# Interface mutations in a minibinder against a DUF2087 protein

The binder covers a mixed helix and loop surface on a DUF2087 domain-containing protein from Cyanophyceae. A target helix presents valine, threonine and arginine side chains, and neighboring loops add charged groups and exposed backbone.

Target sequence: MIGRDQVKKMLSRLLNGGLLNRLPKKFSDTELLMASAASSFSAKQQYSEQEVNDHLVNWLRGFTDPTGLDHVTVRRCLIDLKFLLRNPSGSSYWTNEAKISSVLALEARSIHPRDVLSEIQREREARKRVARNDHE

Starting binder, 85 residues: SQIANLRRDLEVMVKKFREKTREFRRVLREYEAVGDKGSEEGKRLADALDQIESVLADAAMLIAYFARELVALGAREDVPEVFAQ

The two are predicted to dock like this:
């Protein structure tokens, strides 16, 4: 089970180079990212596949390059790792709370990768402004 | 329907595969033009090629998966010939 600081450290490492353009190579990083994605869904709610797709497209916005990491790849990974469950026909999806809780502490679920990337970018811009002023 | 959902998934992955194949070729041309492949630029381009190859491999695996599911459901005509098995 991974807490807030550890999730922030992992996400900062993955997003240090900018937009995420693939699933992480390291399985533990992929599992943690998928747990974060799954935790963004409402617990005890059933979703159609189109609702899952729309949710994931929105969740990925702001921290991914969709040509590299798209919602179909993420939805499939969530199913394969058992963070998201579905009936055989795929007409209904719901989150696997037991699986999410096995990976993420409750306090870590508030962290969105988009916010982590935004913070990295804001800090980088602030250092650039200080550097420009020092050269003047 | 299940077939309709698989068709949409397959279409997404085929478009991604085609786009990433074009990107791979562009980056490969840049890499081949680098005089010193051990330079910072040479290393950056080699790393980019490795990353694109990984994305292509993942996309190909998903295309094969969706294609096999469509064939099993009797929708063979929706599968690009190269991915039909």
């Amino acid at each position: 089970m991974i807490g807030r600081d550890q999730v922030k450290k992992m996400l900062s490492r993955l997003l240090n180079g900018g937009l995420l353009n693939r699933l992480p190579k390291k399985f533990s990083d992929t599992e943690l990212l998928m747990a974060s994605a799954a935790s963004s869904f409402s617990a005890k709610q059933q979703y159609s596949e189109q609702e899952v797709n729309d949710h994931l497209v929105n969740w990925l916005r702001g921290f991914t390059d969709p040509t590299g990491l798209d919602h179909v790849t993420v939805r499939r990974c969530l199913i394969d790792l058992k963070f998201l469950l579905r009936n055989p026909s795929g007409s209904s999806y719901w989150t696997n709370e037991a699986k999410i809780s096995s990976v993420l502490a409750l306090e870590a679920r508030s962290i969105h990768p988009r916010d982590v990337l935004s913070e990295i970018q804001r800090e980088r811009e602030a250092r650039k402004r200080v550097a420009r002023n020092d050269h003047e | 329907s299940q077939i309709a959902n698989l068709r949409r998934d397959l279409e997404v992955m085929v478009k991604k595969f085609r786009e990433k194949t074009r990107e791979f070729r562009r980056v490969l041309r840049e890499y081949e033009a680098v005089g010193d492949k051990g330079s910072e630029e040479g290393k950056r381009l080699a790393d980019a090629l490795d990353q694109i190859e990984s994305v292509l491999a993942d996309a190909a695996m998903l295309i094969a998966y969706f294609a096999r599911e469509l064939v099993a459901l009797g929708a063979r005509e929706d599968v690009p010939e190269v991915f039909a098995q």

All structures and outcomes here are computed rather than measured, so each binding effect is a prediction. Each variant is built on and compared with the running best, and only improvements are carried forward.

Initially, the binder's first helix lays Asp9, Val12 and Met13 against target Val72, while its Lys16 reaches target Gly68, Asp70 and Thr73. Its second helix brings Leu62 and Tyr65 to target Arg76, and Phe66 to target Val72.

## The binder's ends

Consider proline 80 to glutamate, which is predicted to improve binding. Neither residue keeps a contact with the target from this site in the binder's third helix, so the contacts do not explain the gain. The mutation is carried forward.

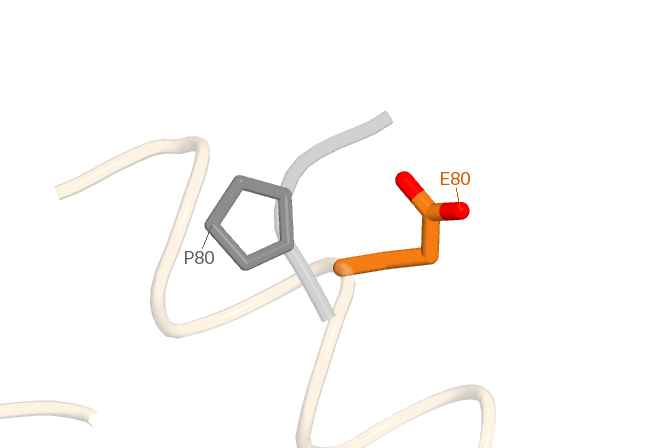
Proline 80 to glutamate, with the old binder laid onto the new pose, the old side chain gray and the new orange; target residues, blue in other close-ups, are too distant to appear. Only one of the repeated predictions is pictured each time, with dashes for its possible hydrogen bonds; a bond that most other predictions lack is treated as absent in the text.

The glutamine 2 to leucine form of the binder is expected to grip the target less tightly. Glutamine, at the start of the first helix, grazes target Pro88 and Ser89, whereas leucine grazes only Ser89. Binder Lys16 also loses its hydrogen bond to target Thr73. This edge may offer too little burial to reward a hydrophobic side chain.

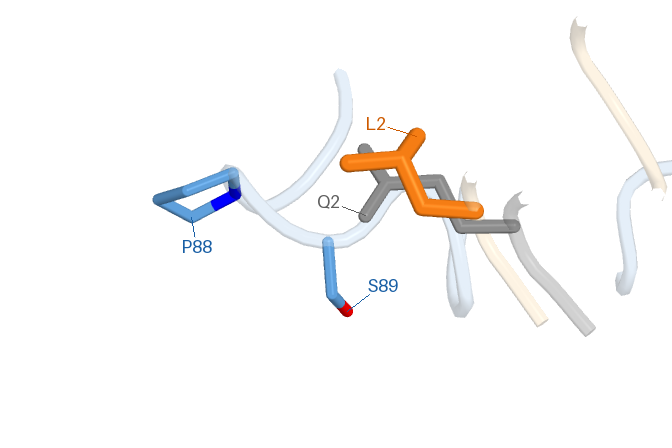
Glutamine 2 to leucine, beside target Pro88 and Ser89.

## The face of the second helix

Leucine 62 to phenylalanine: predicted binding deteriorates sharply versus the running best. Leucine rests against target Thr73 and Arg76, but the variant cannot be placed reliably on the target. The larger, rigid ring probably does not fit this space.

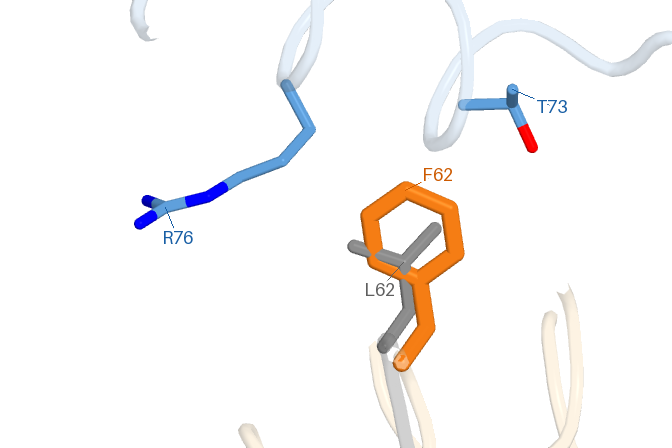
Leucine 62 to phenylalanine, with target Thr73 and Arg76.

Engineered into the running best, the aspartate 50 to glutamate mutation preserves modeled binding. Either carboxylate forms a salt bridge with target Lys25, whose flexible side chain presumably accommodates the extra length. Aspartate stays.

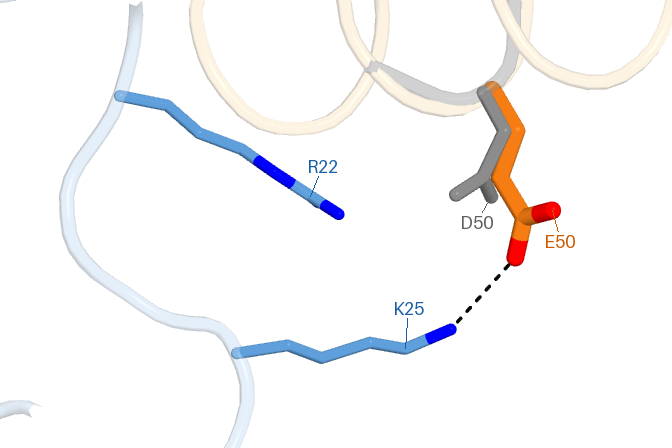
Aspartate 50 to glutamate, near target Arg22 and Lys25.

The aspartate 50 to leucine variant's engagement with the target is predicted to fade. Uncharged leucine gives up the salt bridge to target Lys25, and binder Gln51 loses its hydrogen bond to target Asn21. Together with the glutamate result, this suggests that negative charge matters more here than exact length.

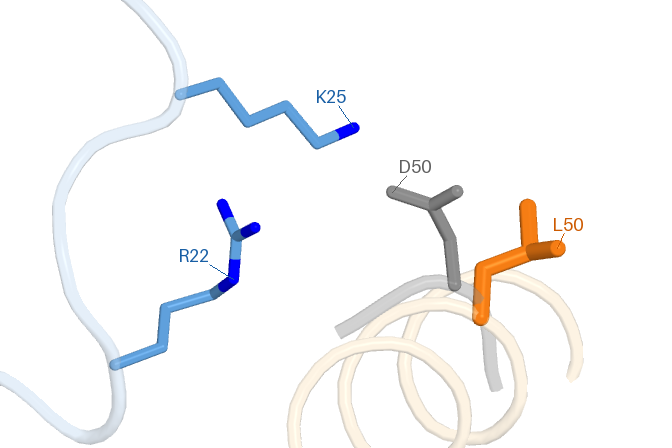
Aspartate 50 to leucine, near target Arg22 and Lys25.

Note on valine 55 to alanine: computed binding goes down steeply. Valine lies against target Gly68, a contact that alanine cannot maintain. Binder Lys20 releases target Thr67, and binder Lys16 loses its hydrogen bond to target Thr73. A new salt bridge from binder Asp58 to target Arg22 does not compensate. Because glycine has no side chain, valine may supply the bulk that seats this loop.

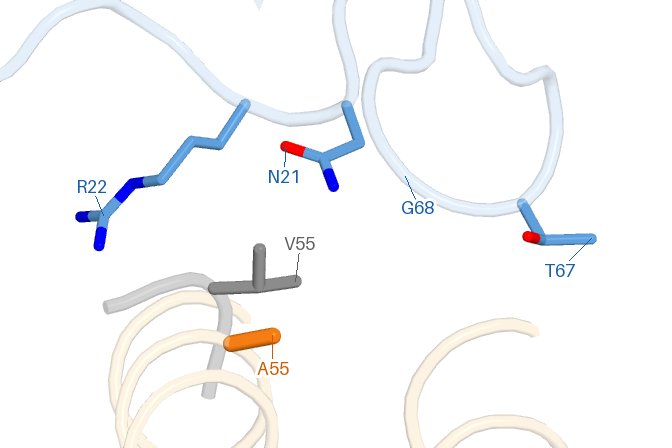
Valine 55 to alanine, with target Asn21, Arg22, Thr67 and Gly68.

Consider tyrosine 65 to lysine, which leaves predicted binding about the same. Lysine still lies along target Arg76 but loses tyrosine's hydrogen bond to it and brings a like charge close, while pairing with target Asp80. Binder Asp58 and Glu69 gain salt bridges to target Arg22 and Arg76, respectively, as binder Lys16, Asp50 and Gln51 lose polar contacts. These changes appear to cancel, and tyrosine stays.

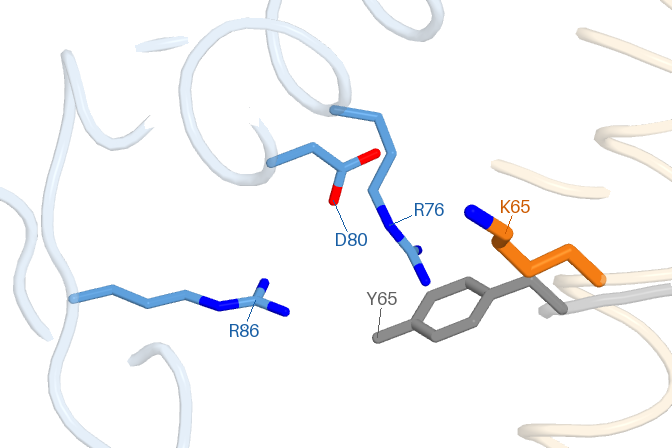
Tyrosine 65 to lysine, with target Arg76, Asp80 and Arg86.

## The target's Thr67 loop, adjoining helix and surroundings

The glutamate 19 to tyrosine form of the binder is predicted to grip the target more tightly. Glutamate, on the first helix, only brushes target Thr67, whereas tyrosine settles against it. The broad ring plausibly covers this small loop residue better than a carboxylate can. Tyr19 joins the running best.

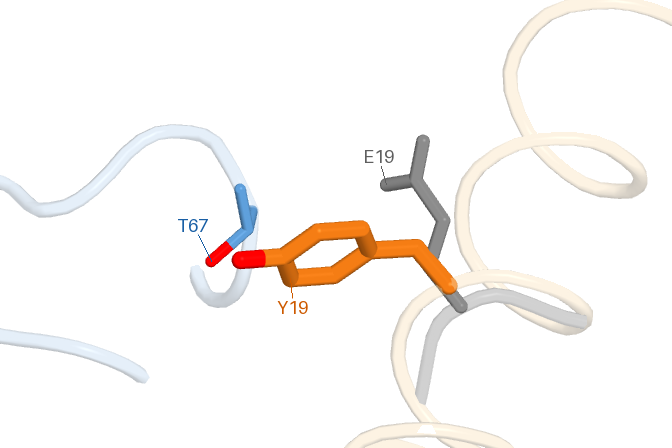
Glutamate 19 to tyrosine, beside target Thr67.

Phenylalanine 83 to leucine: modeled binding holds steady versus the running best. Neither side chain has a lasting target contact from this third-helix position, which is consistent with a neutral exchange. Phenylalanine is retained.

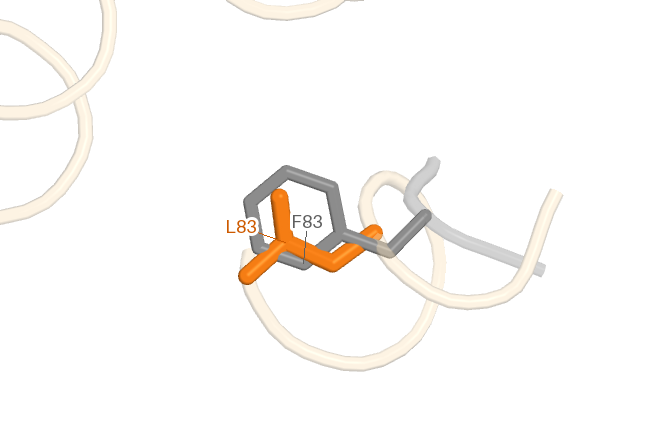
Phenylalanine 83 to leucine, with no target residue near enough to draw.

Engineered together into the running best, leucine 62 to asparagine and tyrosine 65 to tryptophan greatly loosen predicted binding. Asparagine hydrogen-bonds to target Arg76 but forfeits leucine's packing against target Thr73 and Arg76. Tryptophan still leans on that arginine, without tyrosine's hydrogen bond, and binder Phe66 now touches it too. Lost nonpolar packing is a plausible cause, but neither mutation is tested alone.

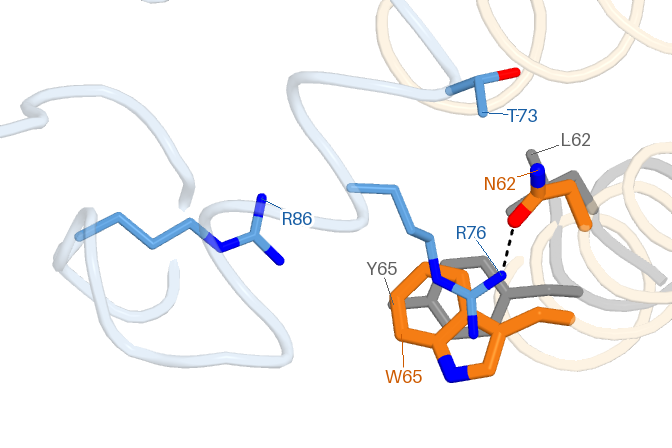
Leucine 62 to asparagine and tyrosine 65 to tryptophan, with target Thr73, Arg76 and Arg86.

With valine 12 to isoleucine and methionine 61 to alanine, the variant's engagement with the target is expected to intensify. Isoleucine keeps valine's contact with target Val72 and offers an extra carbon. Position 61, on the second helix, has no persistent target contact before or after, while binder Val55 gains packing against target Arg22. Fuller coverage of Val72 or a subtle resettling of the helices could contribute, but the effects cannot be separated. Both mutations are carried forward.

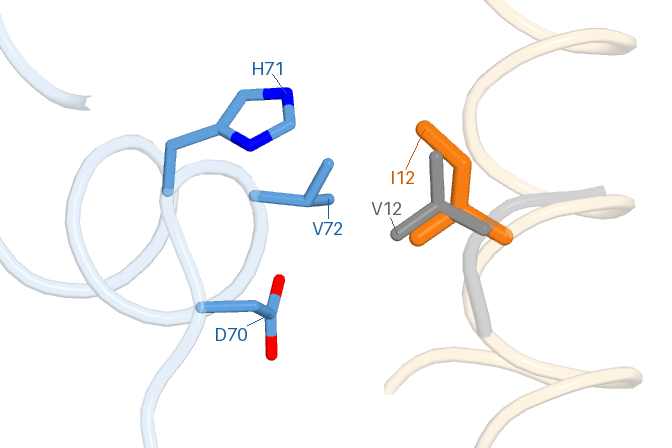
Valine 12 to isoleucine, with target Asp70, His71 and Val72.

Note on lysine 20 to glutamine: computed binding stays put. Lysine, on the first helix, both lies against target Thr67 and hydrogen-bonds to it. Glutamine bonds to that residue's backbone, and binder Tyr65 gains a hydrogen bond to target Arg86. A neutral donor seems sufficient, although lysine is kept.

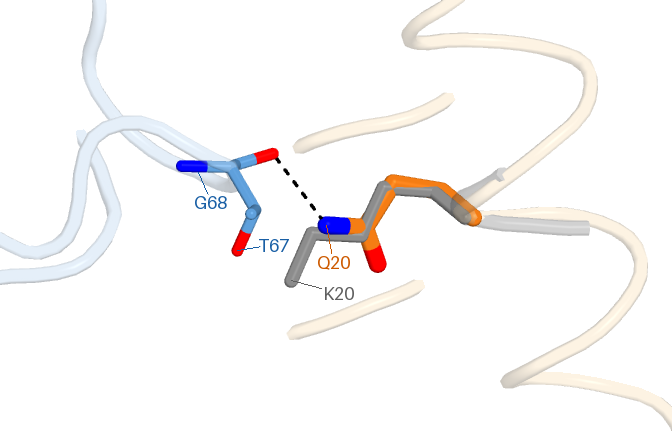
Lysine 20 to glutamine, beside target Thr67 and Gly68.

Consider alanine 46 to glutamate, which is predicted to leave binding alone. This second-helix position holds no stable target contact with either residue. The hydrogen bond from binder Tyr65 to target Arg86 appears again without evident benefit, and alanine stays.

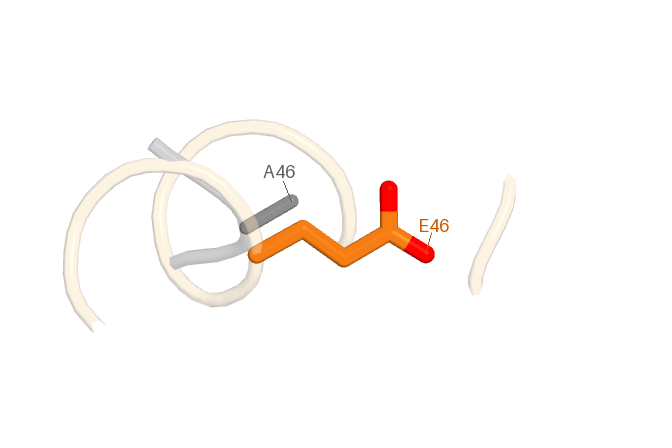
Alanine 46 to glutamate, with no target residue close enough to show.

The methionine 13 to asparagine form of the binder is expected to grip the target far less tightly. Methionine reaches from the first helix onto target Val72, and with asparagine no dependable bound arrangement emerges. A short polar amide is probably a poor partner for this hydrophobic spot.

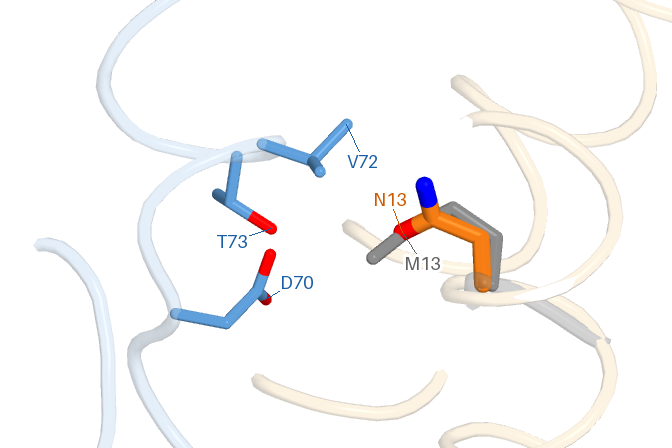
Methionine 13 to asparagine, laid onto the earlier design's pose, with target Asp70, Val72 and Thr73.

Lysine 20 to arginine: predicted binding deteriorates versus the running best. Arginine retains the contacts with target Thr67, adds a hydrogen bond to its backbone and forms a salt bridge with target Asp65. Binder Tyr65 also bonds to target Arg86. However, binder Gln51 and Val55 no longer rest against target Arg22, suggesting that the local gains cost more valuable packing on the neighboring loop.

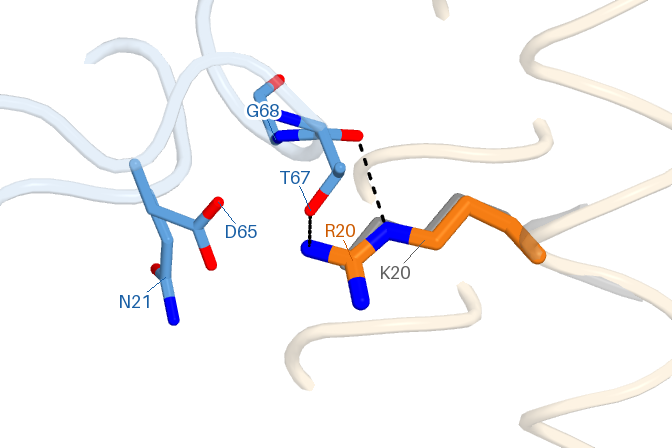
Lysine 20 to arginine, with target Asn21, Asp65, Thr67 and Gly68.

Engineered together into the running best, aspartate 9 to tyrosine and valine 55 to tyrosine severely loosen modeled binding. Aspartate, although close to the like charge of target Glu49, pairs with target Arg75 and touches target Val72. Valine sits against target Arg22 and Gly68. The variant's placement is too uncertain to assign contacts. Loss of the salt bridge or crowding by either ring could be responsible.

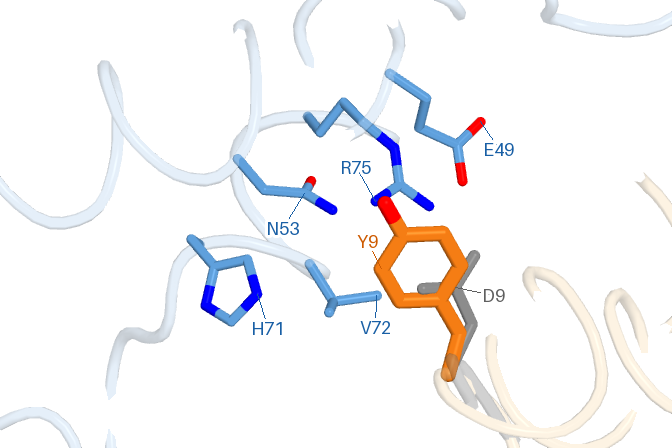
Aspartate 9 to tyrosine, laid onto the earlier design's pose, with target Glu49, Asn53, His71, Val72 and Arg75.

## The target's Ser89 loop

The glutamine 2 to arginine variant's engagement with the target is predicted to remain steady. Both side chains lie against target Ser89, although binder Lys20 loses its hydrogen bond to target Thr67. Given the earlier leucine result, this edge seems to prefer long polar residues. Glutamine stays.

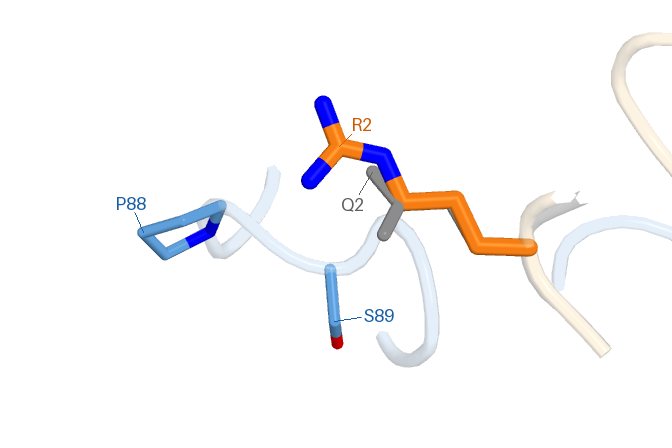
Glutamine 2 to arginine, beside target Pro88 and Ser89.

## The whole interface

The overall best design combines proline 80 to glutamate, glutamate 19 to tyrosine, valine 12 to isoleucine and methionine 61 to alanine. It is predicted to bind far better than the starting binder, and its interface is modeled with confidence.

Final sequence: SQIANLRRDLEIMVKKFRYKTREFRRVLREYEAVGDKGSEEGKRLADALDQIESVLADAAALIAYFARELVALGAREDVEEVFAQ

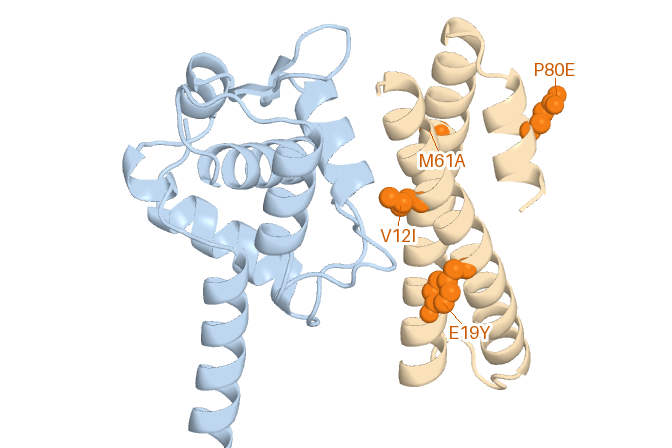
The final complex, with the target pale blue, the binder pale orange and side chains that differ from the start as orange spheres.

The predictions favor a binder that surrounds target Val72 with hydrophobic side chains, here Ile12, Met13 and Phe66. They also favor medium-sized aliphatic residues nearby: binder Leu62 against target Thr73 and Arg76, and binder Val55 against target Arg22 and Gly68. A tyrosine at binder position 19 extends the packing onto target Thr67.

Around this center, the favored design has acidic residues at positions 9 and 50, the former facing target Arg75 and the latter target Arg22 and Lys25. Binder Lys16, never itself mutated, ties together target Gly68, Asp70 and Thr73. Binder position 20 accepts lysine or glutamine, position 65 tyrosine or lysine, and position 2 glutamine or arginine. Binder Glu80 is favored for reasons the contacts do not reveal.

The predictions argue against a short polar residue at binder position 13, a smaller one at 55, an aromatic ring at 62, leucine at 2 or 50, and arginine at 20. They also disfavor paired tyrosines at 9 and 55, and asparagine 62 combined with tryptophan 65. On this surface, added salt bridges and hydrogen bonds appear to be a poor trade for lost central packing.